# Editing a minibinder against the B5 domain of phenylalanine–tRNA ligase

The target is the B5 domain of the phenylalanine–tRNA ligase beta subunit from Prochlorococcus marinus.

Target sequence: KKSISVNLRMDKINSVLGKLSSSDSNFVNNNSTKLRYLNEDEIETLLSKLGLILTSNDSGWNVQVPPYRSSDLTREIDLIEEIARLIGYDNFDS

Starting binder: MVEKLRRWVDDAIPRMAASIRKAKNPHEVWVVKLQLKIQIHKFMKDYRQVYAVLGPGEREELERLFRSGMRELDRLMRILDAM

Backbone model:
Amino acid sequence: KKSISVNLRMDKINSVLGKLSSSDSNFVNNNSTKLRYLNEDEIETLLSKLGLILTSNDSGWNVQVPPYRSSDLTREIDLIEEIARLIGYDNFDS
Amino acid sequence: MVEKLRRWVDDAIPRMAASIRKAKNPHEVWVVKLQLKIQIHKFMKDYRQVYAVLGPGEREELERLFRSGMRELDRLMRILDAM
Repeated sequence: KKSISVNLRMDKINSVLGKLSSSDSNFVNNNSTKLRYLNEDEIETLLSKLGLILTSNDSGWNVQVPPYRSSDLTREIDLIEEIARLIGYDNFDS
Repeated sequence: MVEKLRRWVDDAIPRMAASIRKAKNPHEVWVVKLQLKIQIHKFMKDYRQVYAVLGPGEREELERLFRSGMRELDRLMRILDAM
């Protein structure tokens, strides 16, 4: 299997996932219950933990996907779904 | 507390049903499917939270609302899978 690159746009992440709303978030934000979007640092931290390599560009990132994930993380929406899964679907606003 | 699930069943889920017809291509369908997955998990979380604080007499109505909502959400997912 080969490493692949996928472009990931910040505005697409925000439009698909919307805002965080849970006080039980695993992210460090003083456990606030305030509605807010994910930020770039959070996305970089989450995806880097999966072994993905993110290089910033005008719209977000070019994401290098390692060989062991290149069969299932092939599209932008796959990366966005991984972000949602890592945050926990329950933590988004309804 | 039961009103939270009633709002899902009477308002939020019907709004989702109306909106999924707007997905016109495979990419939009995948986006809407992810959004629906998120809403399903939120609905289940709201159910668990309300169930935990209800007395026995109110749980039957909550359970009916939950089953109704889950049936409709499952139907919407099947529609998206067929698109």

All structures and outcomes here are computed predictions, and none has been measured in the laboratory.

## Trial 1: I38→A

Problem: What happens when I38→A shortens a side chain on the binder's second helix?

Solution: The edit is predicted to impair binding, so the starting design remains the incumbent, the best so far. I38 rests against the target's Y89 and F92, whereas the alanine variant cannot be placed reliably. A methyl group is probably too small to cover these aromatic rings.

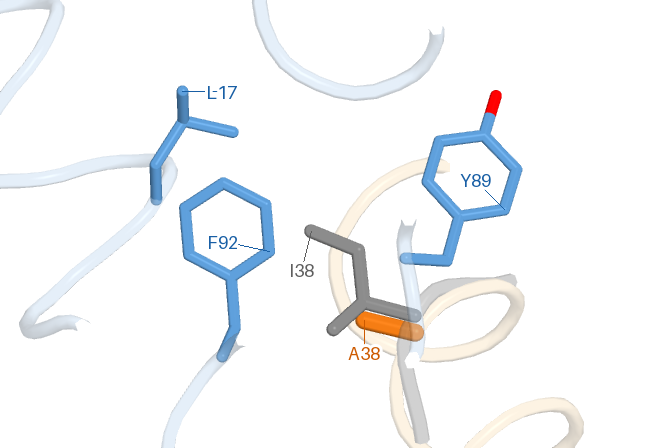
I38→A laid onto the earlier pose, with the old side chain gray, the new one orange and target residues L17, Y89 and F92 blue. Here and below, any dashes link polar atoms that lie close in one sampled model; the text follows the consensus of the predictions, so the two can differ.

## Trial 2: I38→Y

Problem: How does a larger residue fare at the same position, with I38→Y?

Solution: This variant is expected to be a weaker binder than the incumbent. Its position on the target is uncertain. Although aromatic rings often pack well together, tyrosine may be too bulky or polar for the space isoleucine fills beside target Y89 and F92.

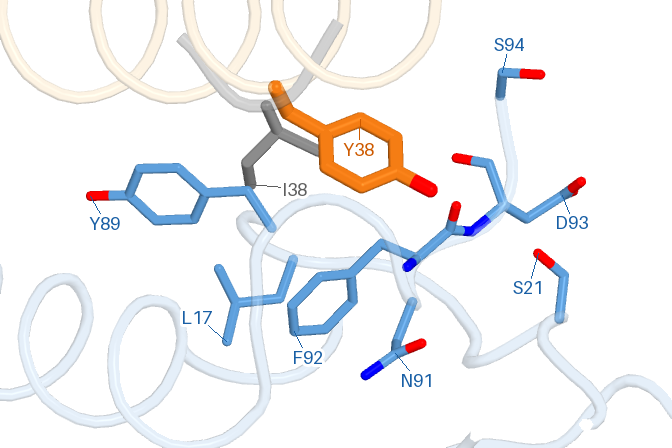
I38→Y overlaid on the earlier pose, near target L17, Y89 and F92.

## Trial 3: I38→E

Problem: What does a negative charge do there, through I38→E?

Solution: The edit is computed to be unfavorable, and I38 stays. Again no dependable bound arrangement emerges. Burying a carboxylate against target Y89 and F92 would likely be costly, and together the substitutions suggest a need for a medium-sized hydrophobic residue.

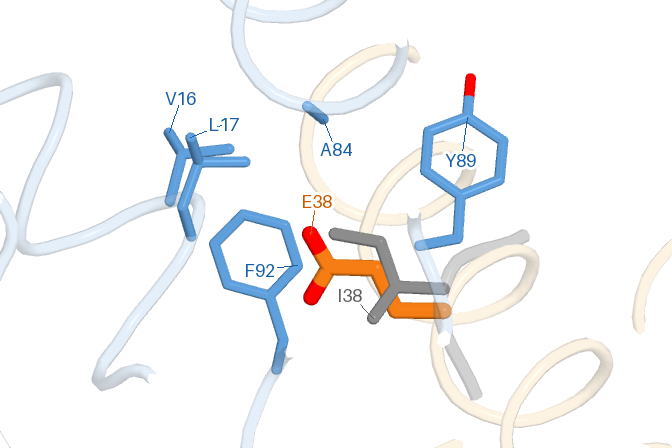
I38→E placed on the earlier pose, among target V16, L17, A84, Y89 and F92.

## Trial 4: W30→K

Problem: What follows when W30→K trades an aromatic ring system on the binder's second helix for a flexible, charged chain?

Solution: W30→K is predicted to improve binding and enters the incumbent. Like tryptophan, lysine lies against target R75 and I77, but it adds a salt bridge to target D78. A polar residue seems to suit this charged patch, despite the like charge of R75. Elsewhere, binder H41 gains contact with target D90, while binder K42 loses its packing and backbone hydrogen bond with target F92.

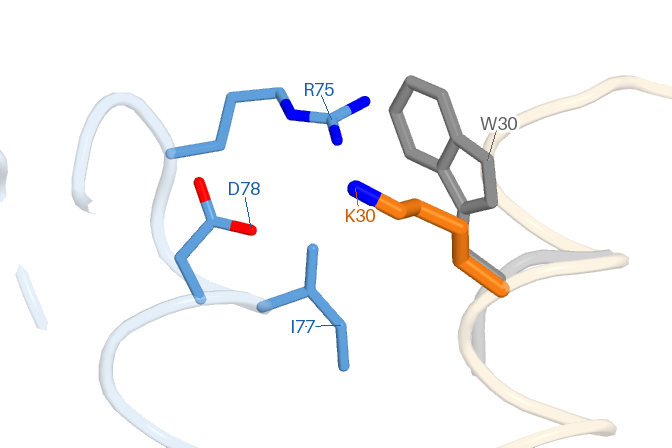
W30→K beside target R75, I77 and D78.

## Trial 5: K45→A

Problem: Farther along that helix, what is the effect of K45→A?

Solution: A weaker binder is expected, and the edit is dropped. In the incumbent, K45 leans on target D90; the variant has no trustworthy placement. Losing both reach and positive charge near an aspartate is a plausible cause.

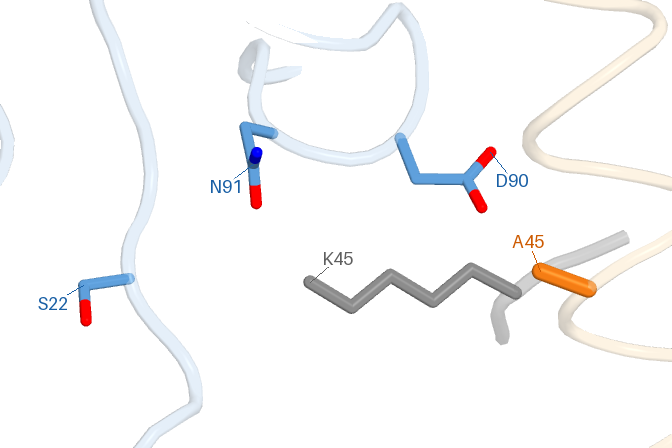
K45→A with target S22, D90 and N91.

## Trial 6: K45→N

Problem: How does a neutral polar residue compare with lysine in K45→N?

Solution: This edit is also computed to be unfavorable, so K45 is retained. The complex is too uncertain to show whether asparagine meets target D90. Like alanine, it is shorter than lysine and uncharged, which suggests that polarity alone is insufficient.

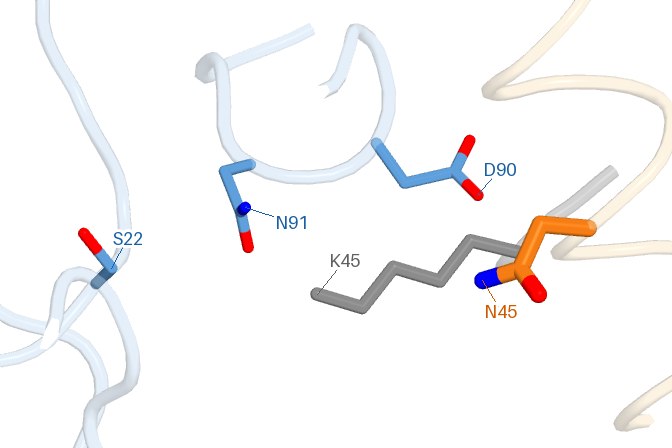
K45→N near target S22, D90 and N91.

## Trial 7: V31→L

Problem: What comes of adding a carbon with V31→L, on the binder's second helix?

Solution: The edit is predicted to impair binding severely and is set aside. V31 nestles against target V16 and I77, but the leucine variant cannot be positioned with confidence. The longer side chain may fit poorly where the two proteins come close.

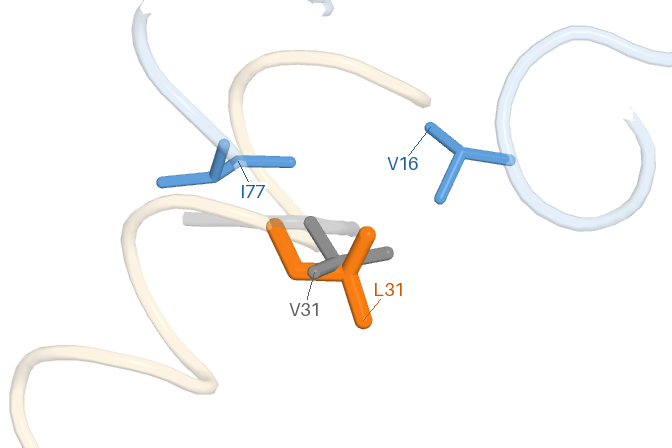
V31→L next to target V16 and I77.

## Trial 8: L34→I

Problem: L34→I keeps the size of a second-helix side chain but moves its branch point. Does that matter?

Solution: The edit is computed to be favorable and is carried forward with K30. Leucine touches target L17, I80, E81 and Y89; isoleucine keeps E81 and otherwise meets target V16 and I77. Binder K30 also gains a salt bridge to E81. This repacking apparently outweighs the contacts lost between binder W8, K30 and K45 and target S94, R75 and D90, respectively.

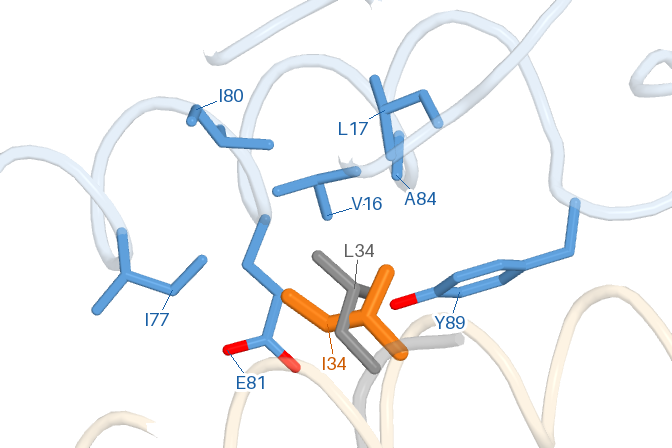
L34→I among target V16, L17, I77, I80, E81 and Y89.

## Trial 9: H41→N

Problem: What happens when H41→N replaces a ring on the binder's second helix with an amide?

Solution: The variant is expected to be a weaker binder, and the incumbent stands. Both residues sit against target Y89 and D90, so the contacts do not explain the difference. Histidine's ring may simply offer a broader packing surface.

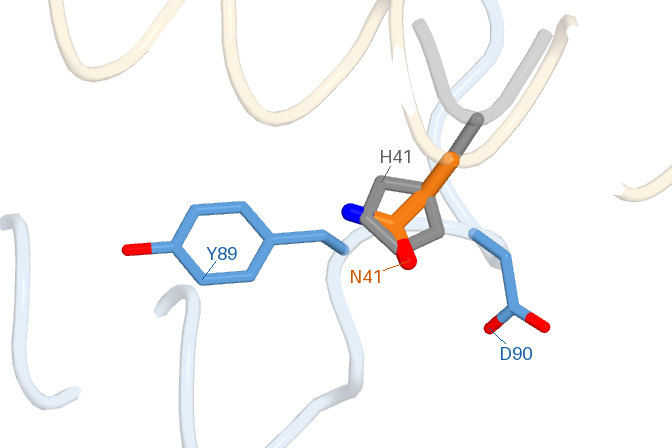
H41→N alongside target Y89 and D90.

## Trial 10: V31→L

Problem: How does V31→L fare now that the binder carries I34?

Solution: It is again computed to be unfavorable, though by a smaller margin, and V31 remains. Valine and leucine each touch target V16, but binder Q39 loses contact with target S94 in the variant. The extra bulk may nudge the helix out of position.

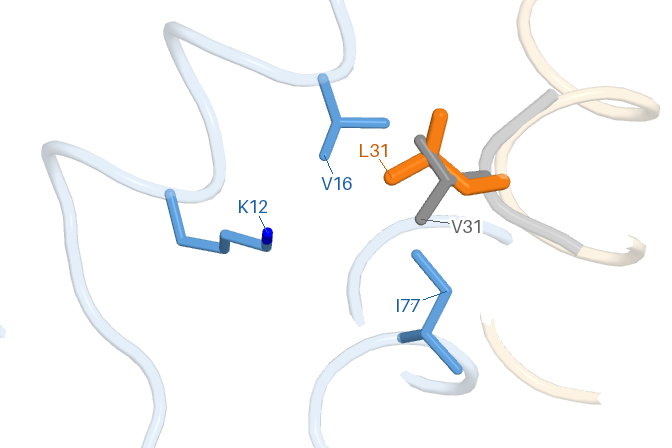
V31→L with target K12, V16 and I77.

## Trial 11: K42→H

Problem: What does K42→H, also on the second helix, do to the design?

Solution: This edit is predicted to impair binding and is not kept. In the incumbent, K42 forms a salt bridge with target D93 and touches target S94. Histidine contacts target D90 and S94 and hydrogen-bonds to the target backbone at F92, but lacks the salt bridge. A shorter, mostly neutral residue probably complements this acidic loop less well.

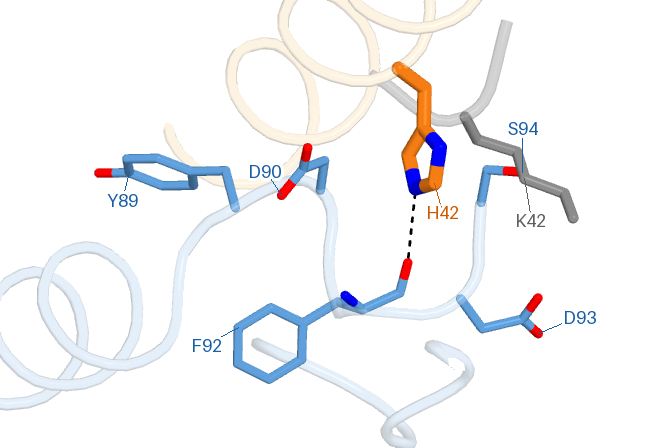
K42→H near target D90, F92, D93 and S94.

## Trial 12: Q35→L

Problem: What is the result of making a second-helix position hydrophobic with Q35→L?

Solution: A much weaker binder is expected, so Q35 stays. Glutamine hydrogen-bonds to the backbone of target V16, a residue that leucine only grazes. Leucine's side chain cannot make that bond, and a new hydrogen bond from binder K42 to target S21 seems not to compensate.

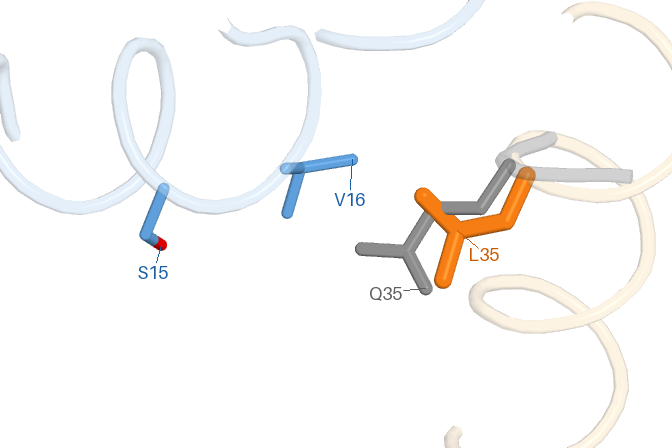
Q35→L beside target S15 and V16.

## Trial 13: K37→I

Problem: How does the binder respond to K37→I, a nearby swap of a charged side chain for a branched hydrocarbon?

Solution: The edit is computed to be unfavorable, leaving the incumbent unchanged. Isoleucine preserves lysine's contact with target Y89 but gives up its salt bridge to target E81. That missing charge pair is the likely cost.

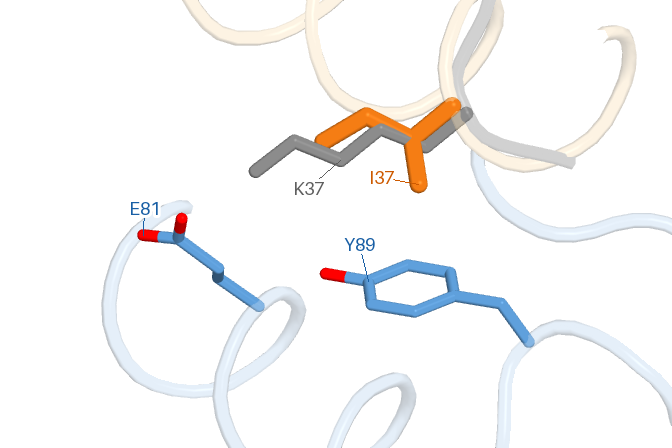
K37→I with target E81 and Y89.

## Trial 14: D46→Y

Problem: What follows when D46→Y puts an aromatic residue in place of a short acid on the binder's second helix?

Solution: D46→Y is predicted to improve binding greatly, and it joins K30 and I34 in the incumbent. Aspartate has no consistent partner on the target, whereas tyrosine settles against F27 in a target loop. The binder's N-terminal region engages too: M1 meets target V28, and K4 both lies against F27 and hydrogen-bonds to its backbone. Although binder Q39 no longer packs against target S94, the aromatic contact appears to recruit the loop and widen the interface.

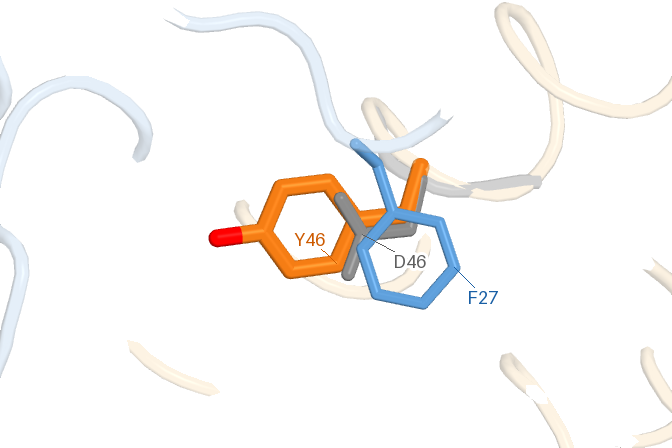
D46→Y at target F27, with the old binder laid onto the new pose.

## Trial 15: K42→E

Problem: What does reversing a binder charge with K42→E do?

Solution: The edit is computed to be strongly unfavorable and is discarded. K42 now lies along target D90, F92 and D93 and hydrogen-bonds to the target backbone from F92 to S94. Glutamate touches D93 and S94 but hydrogen-bonds only to S94, and it brings a like charge close to D93. Repulsion may unsettle the wider interface: binder H27 and Q39 lose hydrogen bonds to target K12 and S94, respectively, and binder K45 loses its packing against D90.

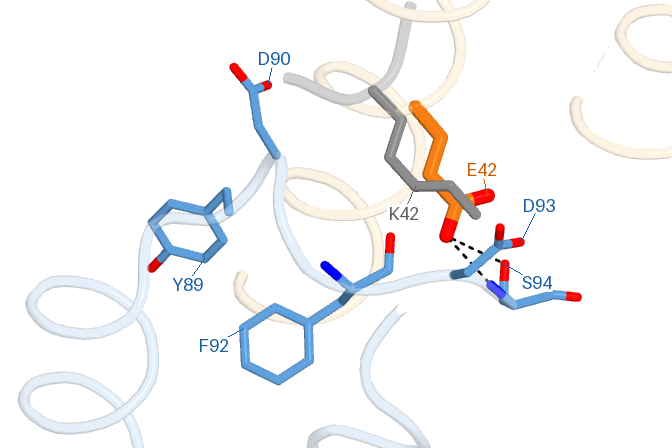
K42→E beside target D90, F92, D93 and S94.

## Trial 16: K30→H

Problem: Back at binder position 30, how does K30→H compare?

Solution: Binding is predicted to be about the same, and the incumbent keeps K30. Lysine forms salt bridges with target D78 and E81 but sits near the positive target R75. Histidine instead hydrogen-bonds to R75 and E81, and both residues touch target I77. The patch seems to accept either set of polar interactions.

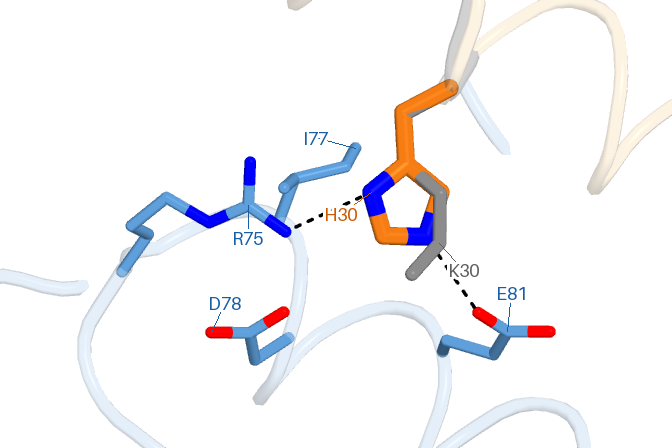
K30→H among target R75, I77, D78 and E81.

## Trial 17: Q35→W

Problem: What happens when Q35→W gives the binder a large aromatic side chain?

Solution: The variant is expected to be a far weaker binder and is not adopted. Tryptophan loses the hydrogen bond to the backbone of target V16 and finds no lasting contact of its own. Binder K4 and L5 also part from target F27. Together with the leucine result, this points to glutamine's hydrogen bond as an anchor.

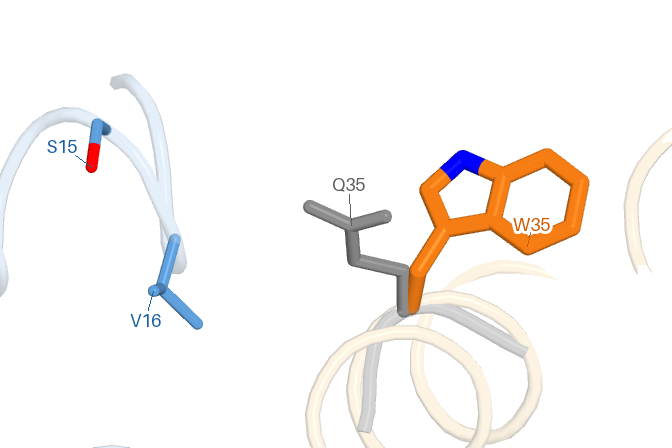
Q35→W near target S15 and V16.

## Trial 18: V50→I

Problem: Late in the binder's second helix, what is the effect of V50→I?

Solution: The edit is computed to be roughly neutral, so V50 stays. Either residue rests against target F27. There appears to be room for the added carbon, but little to gain from it.

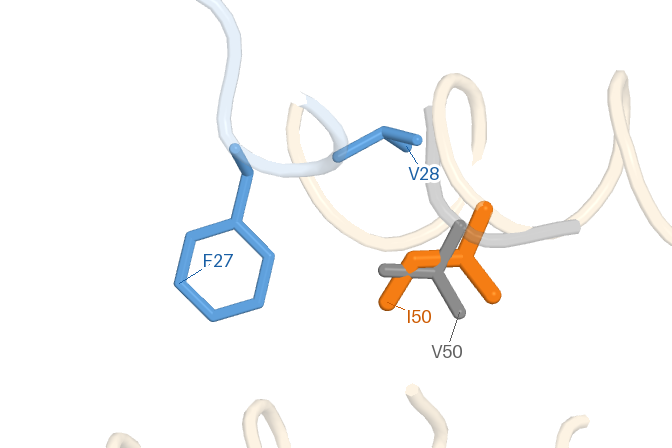
V50→I with target F27 and V28.

## Trial 19: M1→L

Problem: What does M1→L do at the binder's N-terminus?

Solution: A binder of similar strength is expected, and the incumbent holds. Leucine touches target V28 just as methionine does, suggesting that either hydrophobic residue serves. Binder K4 gains a hydrogen bond to target N30, with no clear predicted benefit.

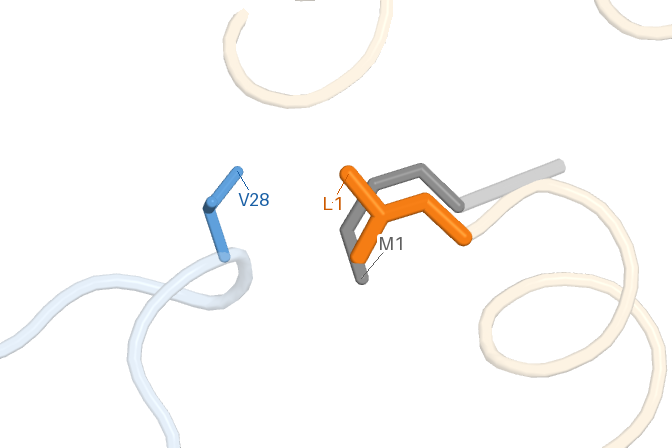
M1→L next to target V28.

## The overall best design

The best design is the incumbent from trial 14, which carries W30→K/L34→I/D46→Y and is expected to be a far stronger binder than the start. Its interface is modelled with confidence.

Final sequence: MVEKLRRWVDDAIPRMAASIRKAKNPHEVKVVKIQLKIQIHKFMKYYRQVYAVLGPGEREELERLFRSGMRELDRLMRILDAM

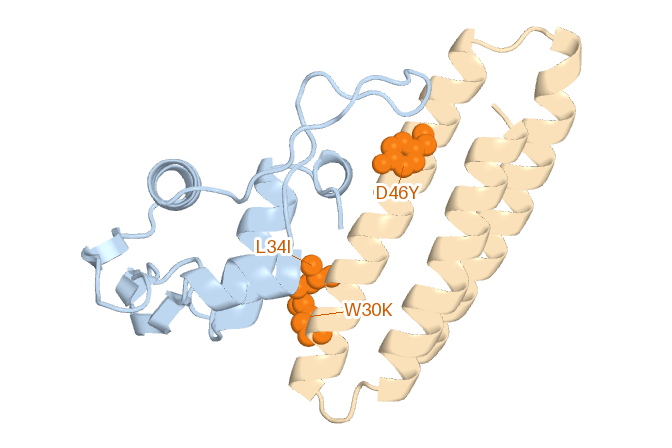
The whole final complex, with the target pale blue, the binder pale orange and the side chains that differ from the start as orange spheres.

## What this target wants from a binder

The predictions favor an interface carried by the binder's second helix, centered on closely fitted hydrophobic residues. Binder V31 and I34 cover target V16 and I77, while binder I38 meets target L17, Y89 and F92. Shape seems to matter: leucine is disfavored at 31 and 34, as are alanine, tyrosine and glutamate at 38.

Around this center, the predictions favor long, positive side chains facing the target's acids, with binder K37 at target E81, and binder K42 and K45 along the target's D90–S94 stretch. Binder position 30 does equally well with lysine or histidine, and better with lysine than tryptophan, while position 41 prefers histidine to asparagine. Position 35 favors glutamine, which can hydrogen-bond to the target backbone at V16.

At the edge, tyrosine at binder position 46 gives the largest predicted gain, joining binder K4, L5, W8 and V50 around target F27. Conservative hydrophobic swaps at binder positions 1 and 50 make little difference. The edits that the predictions most strongly advise against are a hydrophobic residue at 35, a negative charge at 42 and the extra bulk of leucine at 31.